Client: The target is a TetR family transcriptional regulator from an unclassified Luteibacter, possibly just one domain of it. Its sequence: MTVNKTAMTGRSPRQARGQARIDTVLKSAAELIAEQGLAGVTMHSLARRANTSIGSLYHFFPDRESVLEAARQRHVAATHAISEELGKVPAAEWRRLSAAAVIDRLSRPFITYLRSHADYLPLTSGRLFEEDSAGFLRVMRQVLSARLPTLDESARDDYALMLHLIASGAMHAGLQLDASRVDLYLREIPLAMTAYLERVESAAGH

The starting design is a 72-residue minibinder: MFEELDFLEDKLGVDLDELDDESLEKFMEAYLKNKDSFTEEEKEFIKSDIRVMVDLIEGSEEVQEKKKEVLK

Predicted starting complex, target first:
């Protein structure tokens, strides 16, 4: 009795091996970036770290830049998922929290992500205002809508942009200046965001 | 023994960080000059990688002709 393998498996062994190789290459890129920065990533160093042949690497990635872009897109997807989860927080919750608790709720999952993905900031430093920031800005607008409903939308958009610049802009600038001080930046930038939010809310009479 | 095939192409000494007609011609020339030093399994490994890399860049007529020579 011959079983229909296509209907039962859903994935061929070749497809599974191909995906595992892509995952290994991206993991190797992350390790090289953590150890040596972006300059440590070459097609040769990737092939060596991933324990694969150079031709096998080129099968999936035509050049170094395509590997870096795939790695960046995985981070974009992951941080977008963080923003999606934050977007589920009820408006009433955002209203009842102190400014410090709001910033802690917003920043904590991103800080956790940054600490476990040393390649994230190097891969995103030149792309600060692109697709990567849309999820954060959407959540920040939700938070500001809940806490400052009497402001017009344009004012809330401006404040959301400034909070994004304080968060991501200062982190990227700090990394550029002295990457050994990441723990300082992760600790102090949320405090600056808190102070800014408190000032904004005080100025609006809340 | 076979677990060392992934490092085999390093023995040819051609920089493939940038894939273009020149780097592939050099790589294939290095293979042809040294092919008698490889086992049949090693030859098939290198030829498979050459096929992938040449197909990727859709190289010049010269690269395609060199590929045919390699794959004979």
């Amino acid at each position: 009795m011959t079983v229909n393998k296509t209907a039962m498996t859903g994935r061929s062994p070749r497809q599974a091996r191909g995906q595992a190789r892509i995952d290994t290459v991206l993991k190797s890129a992350a390790e090289l970036i953590a150890e040596q920065g972006l300059a440590g990533v070459t097609m040769h160093s990737l092939a060596r770290r991933a324990n694969t042949s150079i031709g096998s690497l080129y099968h999936f990635f035509p050049d170094r830049e395509s590997v870096l872009e795939a790695a960046r897109q995985r981070h974009v997807a992951a941080t977008h998922a963080i923003s999606e989860e934050l977007g589920k927080v009820p408006a009433a919750e955002w209203r009842r929290l102190s400014a410090a608790a709001v910033i802690d709720r917003l920043s904590r999952p991103f800080i956790t992500y940054l600490r476990s993905h040393a390649d994230y900031l190097p891969l995103t430093s030149g792309r600060l205002f692109e697709e990567d920031s849309a999820g954060f800005l959407r959540v920040m607008r939700q938070v500001l809508s809940a806490r400052l409903p009497t402001l017009d939308e344009s004012a809330r958009d401006d404040y959301a942009l400034m909070l994004h610049l304080i968060a991501s802009g200062a982190m990227h600038a700090g990394l550029q200046l002295d990457a050994s001080r990441v723990d300082l930046y992760l600790r102090e930038i949320p405090l600056a965001m808190t102070a800014y939010l408190e000032r904004v809310e005080s100025a609006a009479g809340h | 023994m076979f677990e060392e095939l992934d490092f085999l192409e390093d023995k040819l000494g051609v920089d493939l960080d940038e894939l273009d007609d020149e780097s592939l011609e050099k790589f294939m020339e290095a293979y042809l000059k040294n092919k008698d030093s490889f086992t049949e399994e090693e030859k098939e490994f290198i030829k498979s990688d050459i096929r992938v890399m040449v197909d990727l860049i859709e190289g010049s007529e010269e690269v395609q002709e060199k590929k045919k020579e390699v794959l004979k």

How does it sit?

Consultant: Binder helix 1 lies against the target's R48, N51 and T52. A binder loop reaches the target's M43, H44, I54 and Y58, and binder helix 3 covers its S53, G55, Y58, H59 and P62. All structures and outcomes here are computed, with no experimental measurement behind them.

Client: Each variant builds on the best design so far, the incumbent. The first swap is D6I in helix 1, where the aspartate rests against the target's N51 and T52. What happens?

Consultant: It scores far above the start and becomes the incumbent. Isoleucine touches the same residues, so the gain probably comes from its character: a nonpolar side chain can pack there without the cost of stripping water from a charge.

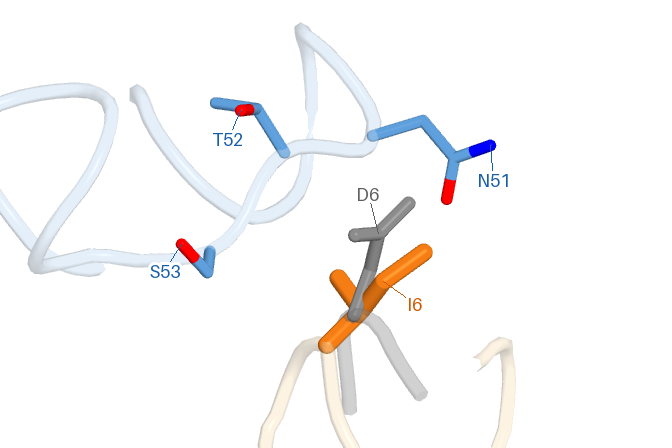
D6I beside the target's N51, T52 and S53, with the old side chain gray, the new one orange and target residues blue. These views use one predicted model apiece and draw its polar contacts as dashes; some don't hold up in repeat predictions, and the text doesn't count them.

Client: What about D17L in the loop? The aspartate hydrogen-bonds to the backbone of the target's H44, while its own backbone bonds to the target's Y58.

Consultant: This variant is predicted to bind far more weakly, and it cannot be placed reliably on the target. Leucine's side chain accepts no hydrogen bonds, which may cost the loop an anchor.

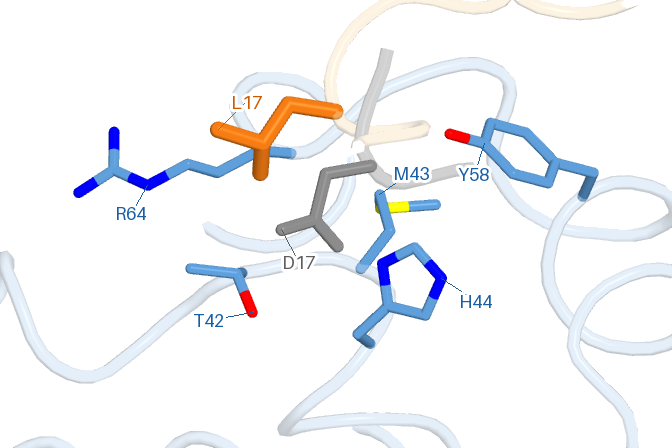
D17L with the target's T42, M43, H44 and Y58.

Client: And D49P in helix 3? That aspartate hydrogen-bonds to the target's S53 and lies against its G55.

Consultant: It underperforms badly in silico, with no dependable binding arrangement. Proline cannot supply that side-chain bond, and it may also distort the helix.

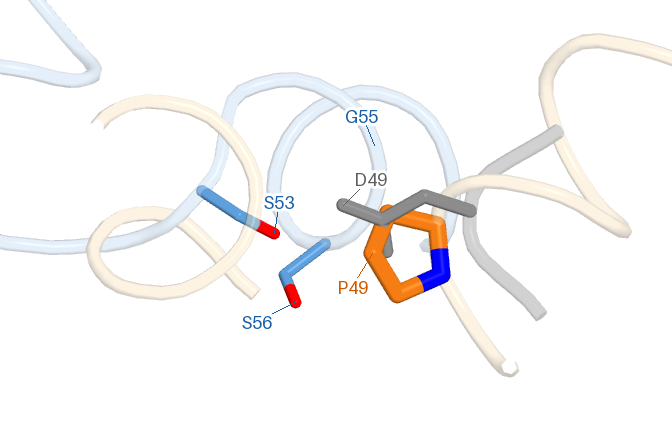
D49P laid onto the earlier pose, near the target's S53, G55 and S56.

Client: Suppose D49P comes with V52A. The aspartate meets the target's S53 and G55, and the valine, also in helix 3, contacts its Y58 and H59.

Consultant: The pair scores far below the incumbent and has no trustworthy placement. D49P already does that alone, so we learn little about the alanine.

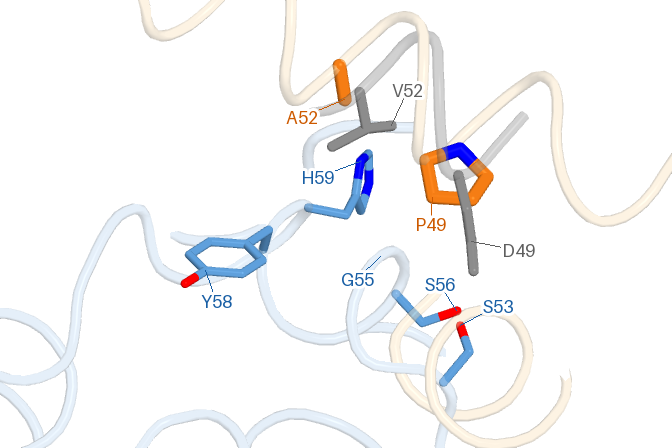
D49P and V52A laid onto the earlier pose, with the target's S53, G55, Y58 and H59.

Client: How about I6L with L16F? The isoleucine touches the target's N51 and T52. The loop leucine sits against its I54 and bonds through the backbone to its Y58.

Consultant: Expect a much weaker binder, whose position on the target is unresolved. A phenyl ring might crowd the loop, or leucine might fit helix 1 less well. The swaps cannot be separated.

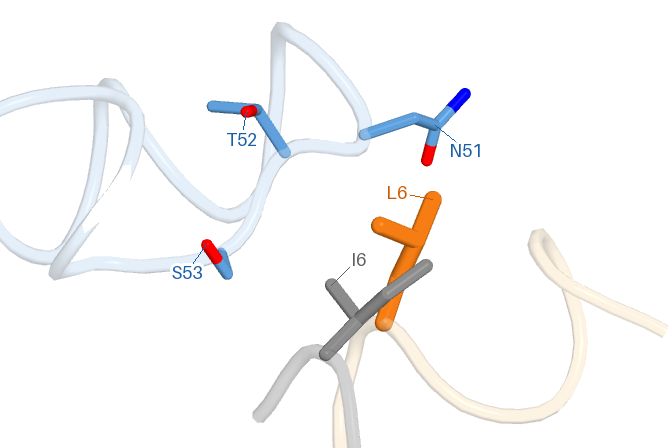
I6L beside the target's N51, T52 and S53.

Client: What does L19F do? This loop leucine leans on the target's Y58.

Consultant: It falls far below the incumbent in score, and no convincing complex emerges. The side chain is still hydrophobic, so shape is the likelier problem: a rigid ring may not fit where leucine does.

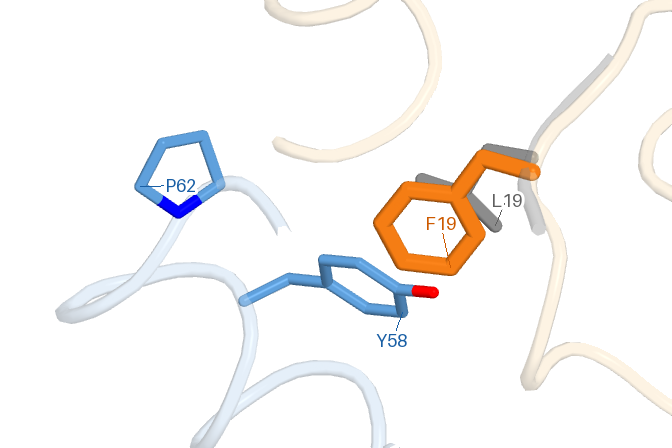
L19F laid onto the earlier pose, near the target's Y58 and P62.

Client: Take D10E with F45T. The helix 1 aspartate hydrogen-bonds to the target's H44 and forms a salt bridge with its R48. The helix 3 phenylalanine contacts the target's S53.

Consultant: This variant outperforms the incumbent in silico, so both swaps carry forward. Glutamate keeps those interactions and adds packing against R48, while threonine only grazes S53. The binder's E9 gains a hydrogen bond to H44, and its I6 leaves the target's N51. The longer acid may suit the arginine better, though neither swap can claim the credit alone.

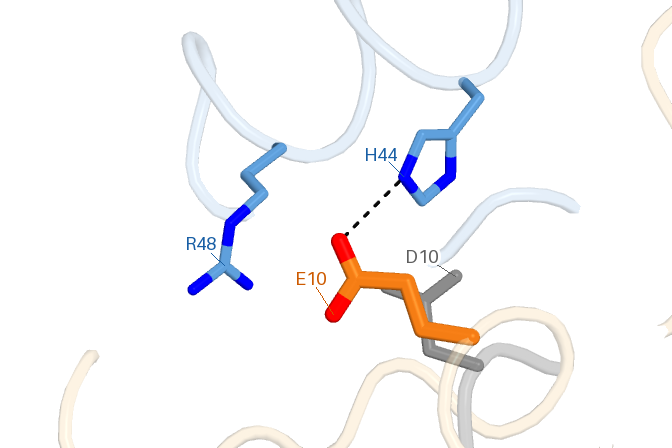
D10E with the target's H44 and R48.

Client: And M53W in helix 3, where the methionine nestles against the target's I54 and Y58?

Consultant: Predicted binding is much weaker, with no reliable pose. Methionine is slim and flexible, and tryptophan's broad ring system is probably too bulky for that space.

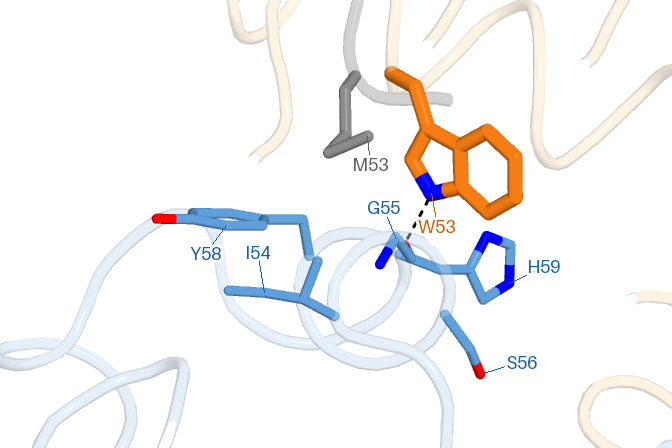
M53W among the target's I54, G55, Y58 and H59.

Client: What of F7Q with D49E? The helix 1 phenylalanine covers the target's A47 and R48. The aspartate now bonds to the target's S53 and the backbone of its G55 and S56.

Consultant: Together they score far below the incumbent, and the placement is uncertain. Glutamine gives up a nonpolar surface, while glutamate keeps the charge but may overshoot the aspartate's partners. Either could be responsible.

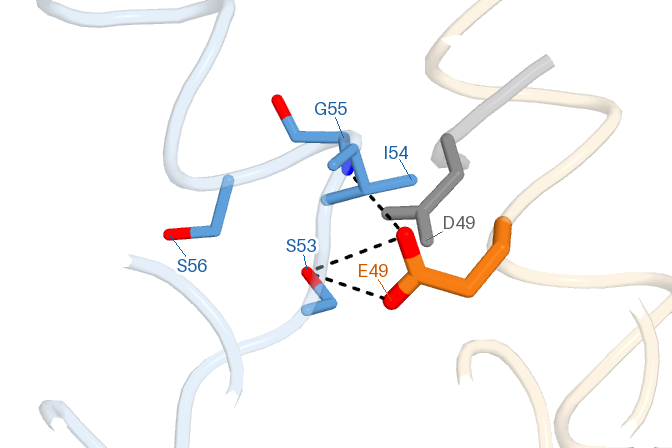
D49E near the target's S53, I54, G55 and S56.

Client: Consider F7L with E10R. The phenylalanine lies on the target's A47 and R48, and the glutamate engages its H44 and R48.

Consultant: That is expected to be a weaker binder. Leucine makes no lasting contact, and the new arginine puts a positive charge near the target's R48. The binder's F2 picks up the target's T52 and S53, apparently without compensating. Charge repulsion and lost packing are both plausible causes.

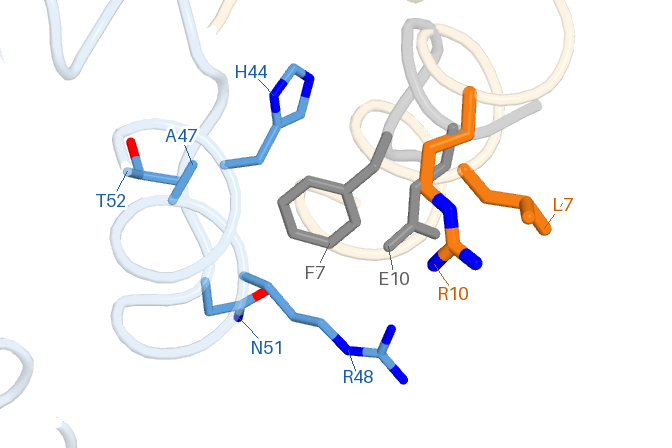
E10R and F7L facing the target's H44, A47 and R48.

Client: How do E9Q and D17S fare? The helix 1 glutamate bonds to the target's H44 and touches its I54. The loop aspartate has its bonds to the target's H44 backbone and Y58.

Consultant: They underperform by a wide margin in silico. Serine preserves the loop's bonds, and glutamine still touches I54 but drops the bond to H44. The binder's E10 also loses its bond to H44, and its F7 comes off the target's R48. Helix 1 may be loosened, or the lost negative charges may matter. Keeping the loop's hydrogen bonds is not enough here.

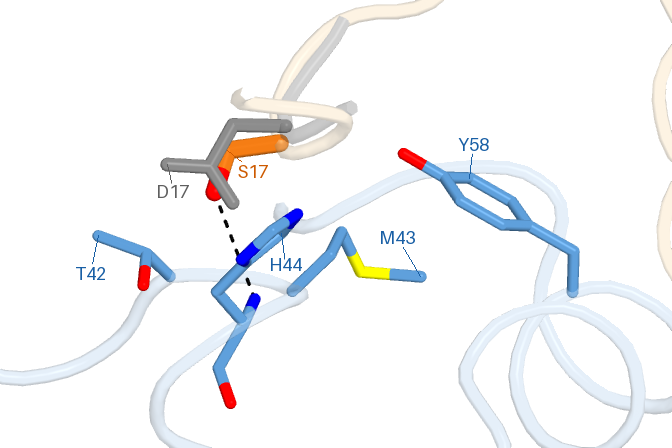
D17S with the target's T42, M43, H44 and Y58.

Client: And F7H with M53W? The phenylalanine meets the target's A47 and R48, the methionine its I54 and Y58.

Consultant: The score is far below the incumbent's, without a credible binding mode. M53W behaves that way alone, so all we can say of histidine is that it offers no rescue.

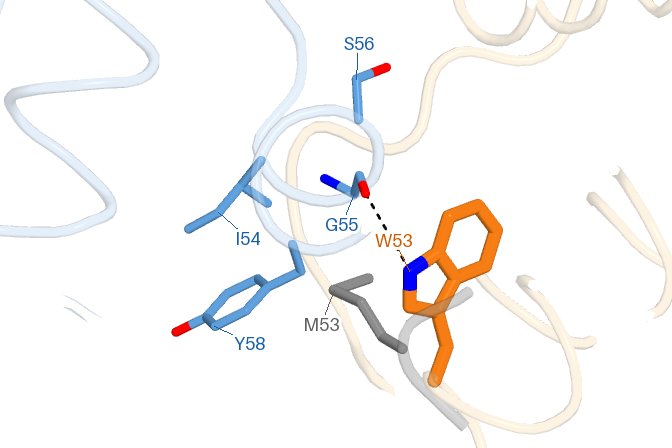
M53W beside the target's I54, G55, S56 and Y58.

Client: What about L5F with V52I? The helix 1 leucine touches the target's T52, and the valine its Y58 and H59.

Consultant: This variant scores about level with the incumbent, which stays. Phenylalanine additionally reaches the target's S53, and isoleucine its G55. The extra bulk seems tolerated, but more contact brings no clear gain.

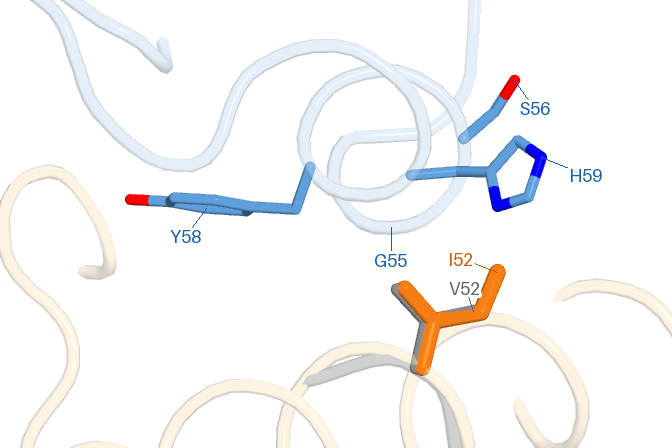
V52I near the target's G55, Y58 and H59.

Client: Then L5Y with D49G? The leucine rests on the target's T52, and the aspartate bonds to its S53 and the backbone of G55 and S56.

Consultant: It is predicted to bind far more weakly. Tyrosine contacts T52 and S53, as phenylalanine does in that position, while glycine loses the hydrogen bonds and scarcely brushes G55. That makes D49G the likelier cause, although it is not isolated.

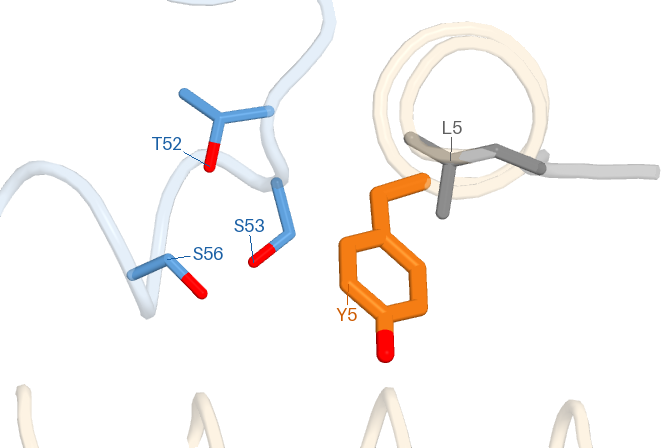
L5Y near the target's T52, S53 and S56, with the old binder laid onto the new pose.

Client: How does L19V with V52L do? Both old residues contact the target's Y58, and the valine also meets its H59.

Consultant: It underperforms heavily in silico, and no pose can be trusted. Valine may be too short at binder position 19. At 52, leucine lacks the branch next to the backbone that valine and isoleucine share. Either might upset the fit around Y58.

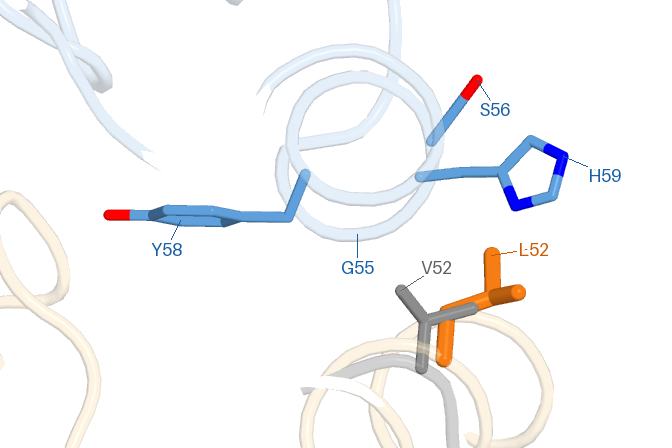
V52L with the target's G55, Y58 and H59.

Client: What about F2Y with E9W, both in helix 1? The phenylalanine has no persistent target contact, while the glutamate bonds to the target's H44 and touches its I54.

Consultant: This variant is predicted to bind more tightly and becomes the incumbent. Tyrosine settles against the target's N51, T52 and S53, whereas tryptophan holds no steady contact. The binder's E3 now meets the target's R48, its I6 reaches H44, and its L16 backbone bonds to H44. Helix 1 may seat better overall, though the credit is unassigned. Evidently the binder can do without E9's hydrogen bond.

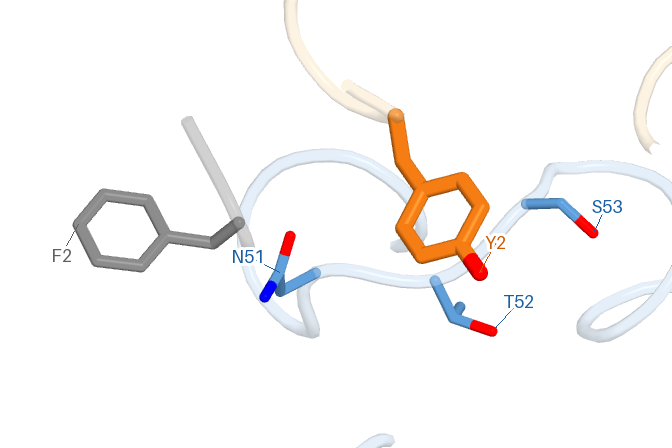
F2Y beside the target's N51, T52 and S53, with the old binder laid onto the new pose.

Client: And D17E with L19K? The aspartate lies against the target's T42 and H44, bonding to the M43 and H44 backbone and to Y58. The leucine contacts Y58.

Consultant: The pair is expected to be a far weaker binder, with no dependable placement. Glutamate may be too long for the loop's bonding geometry, and lysine brings charge to a nonpolar contact. Either could explain it.

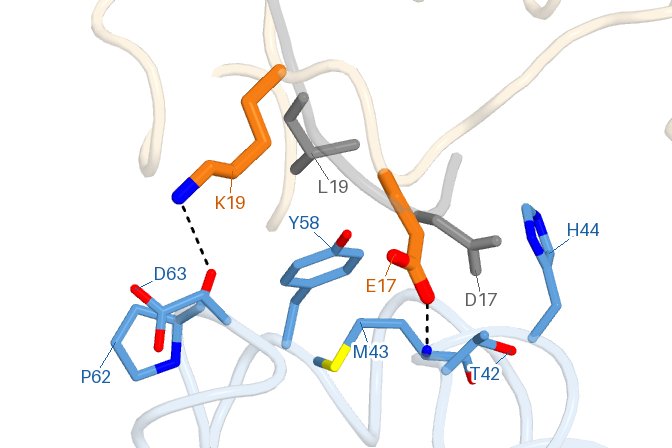
D17E and L19K near the target's T42, M43, H44, Y58 and P62.

Client: Which design comes out best overall?

Consultant: The one carrying D6I, D10E, F45T, F2Y and E9W. It scores far above the start, and its interface is predicted with confidence. Its sequence: MYEELIFLWEKLGVDLDELDDESLEKFMEAYLKNKDSFTEEEKETIKSDIRVMVDLIEGSEEVQEKKKEVLK

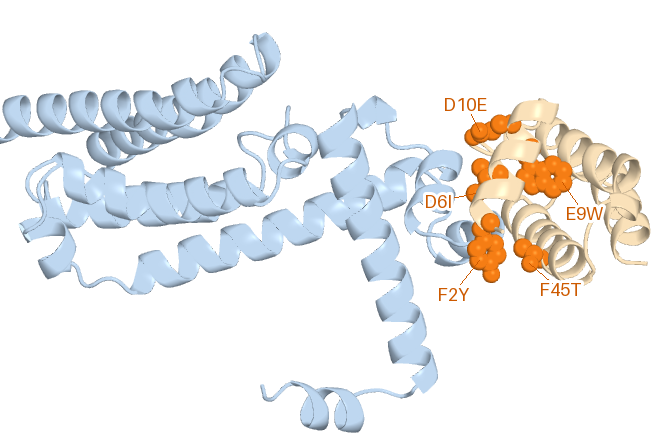
The final complex, with the target pale blue, the binder pale orange and side chains that differ from the start as orange spheres.

Client: So what does this target want from a binder?

Consultant: The predictions favor short acids at binder positions 17 and 49, the first bonding to the target's M43 and H44 backbone, the second to its S53 and G55. Around the target's I54, Y58, H59 and P62, they favor aliphatic side chains: the binder's L16, L19, V52, M53 and L56, although L56 is never varied.

On binder helix 1, they favor isoleucine over aspartate at 6, the only gain traced to a single swap. With less certainty, they favor phenylalanine at 7 against the target's R48, glutamate at 10 for its H44 and R48, and tyrosine at 2 along its N51 to S53.

They argue against replacing either short acid, putting large rings at binder position 19 or 53, and, more tentatively, placing a positive charge opposite the target's R48.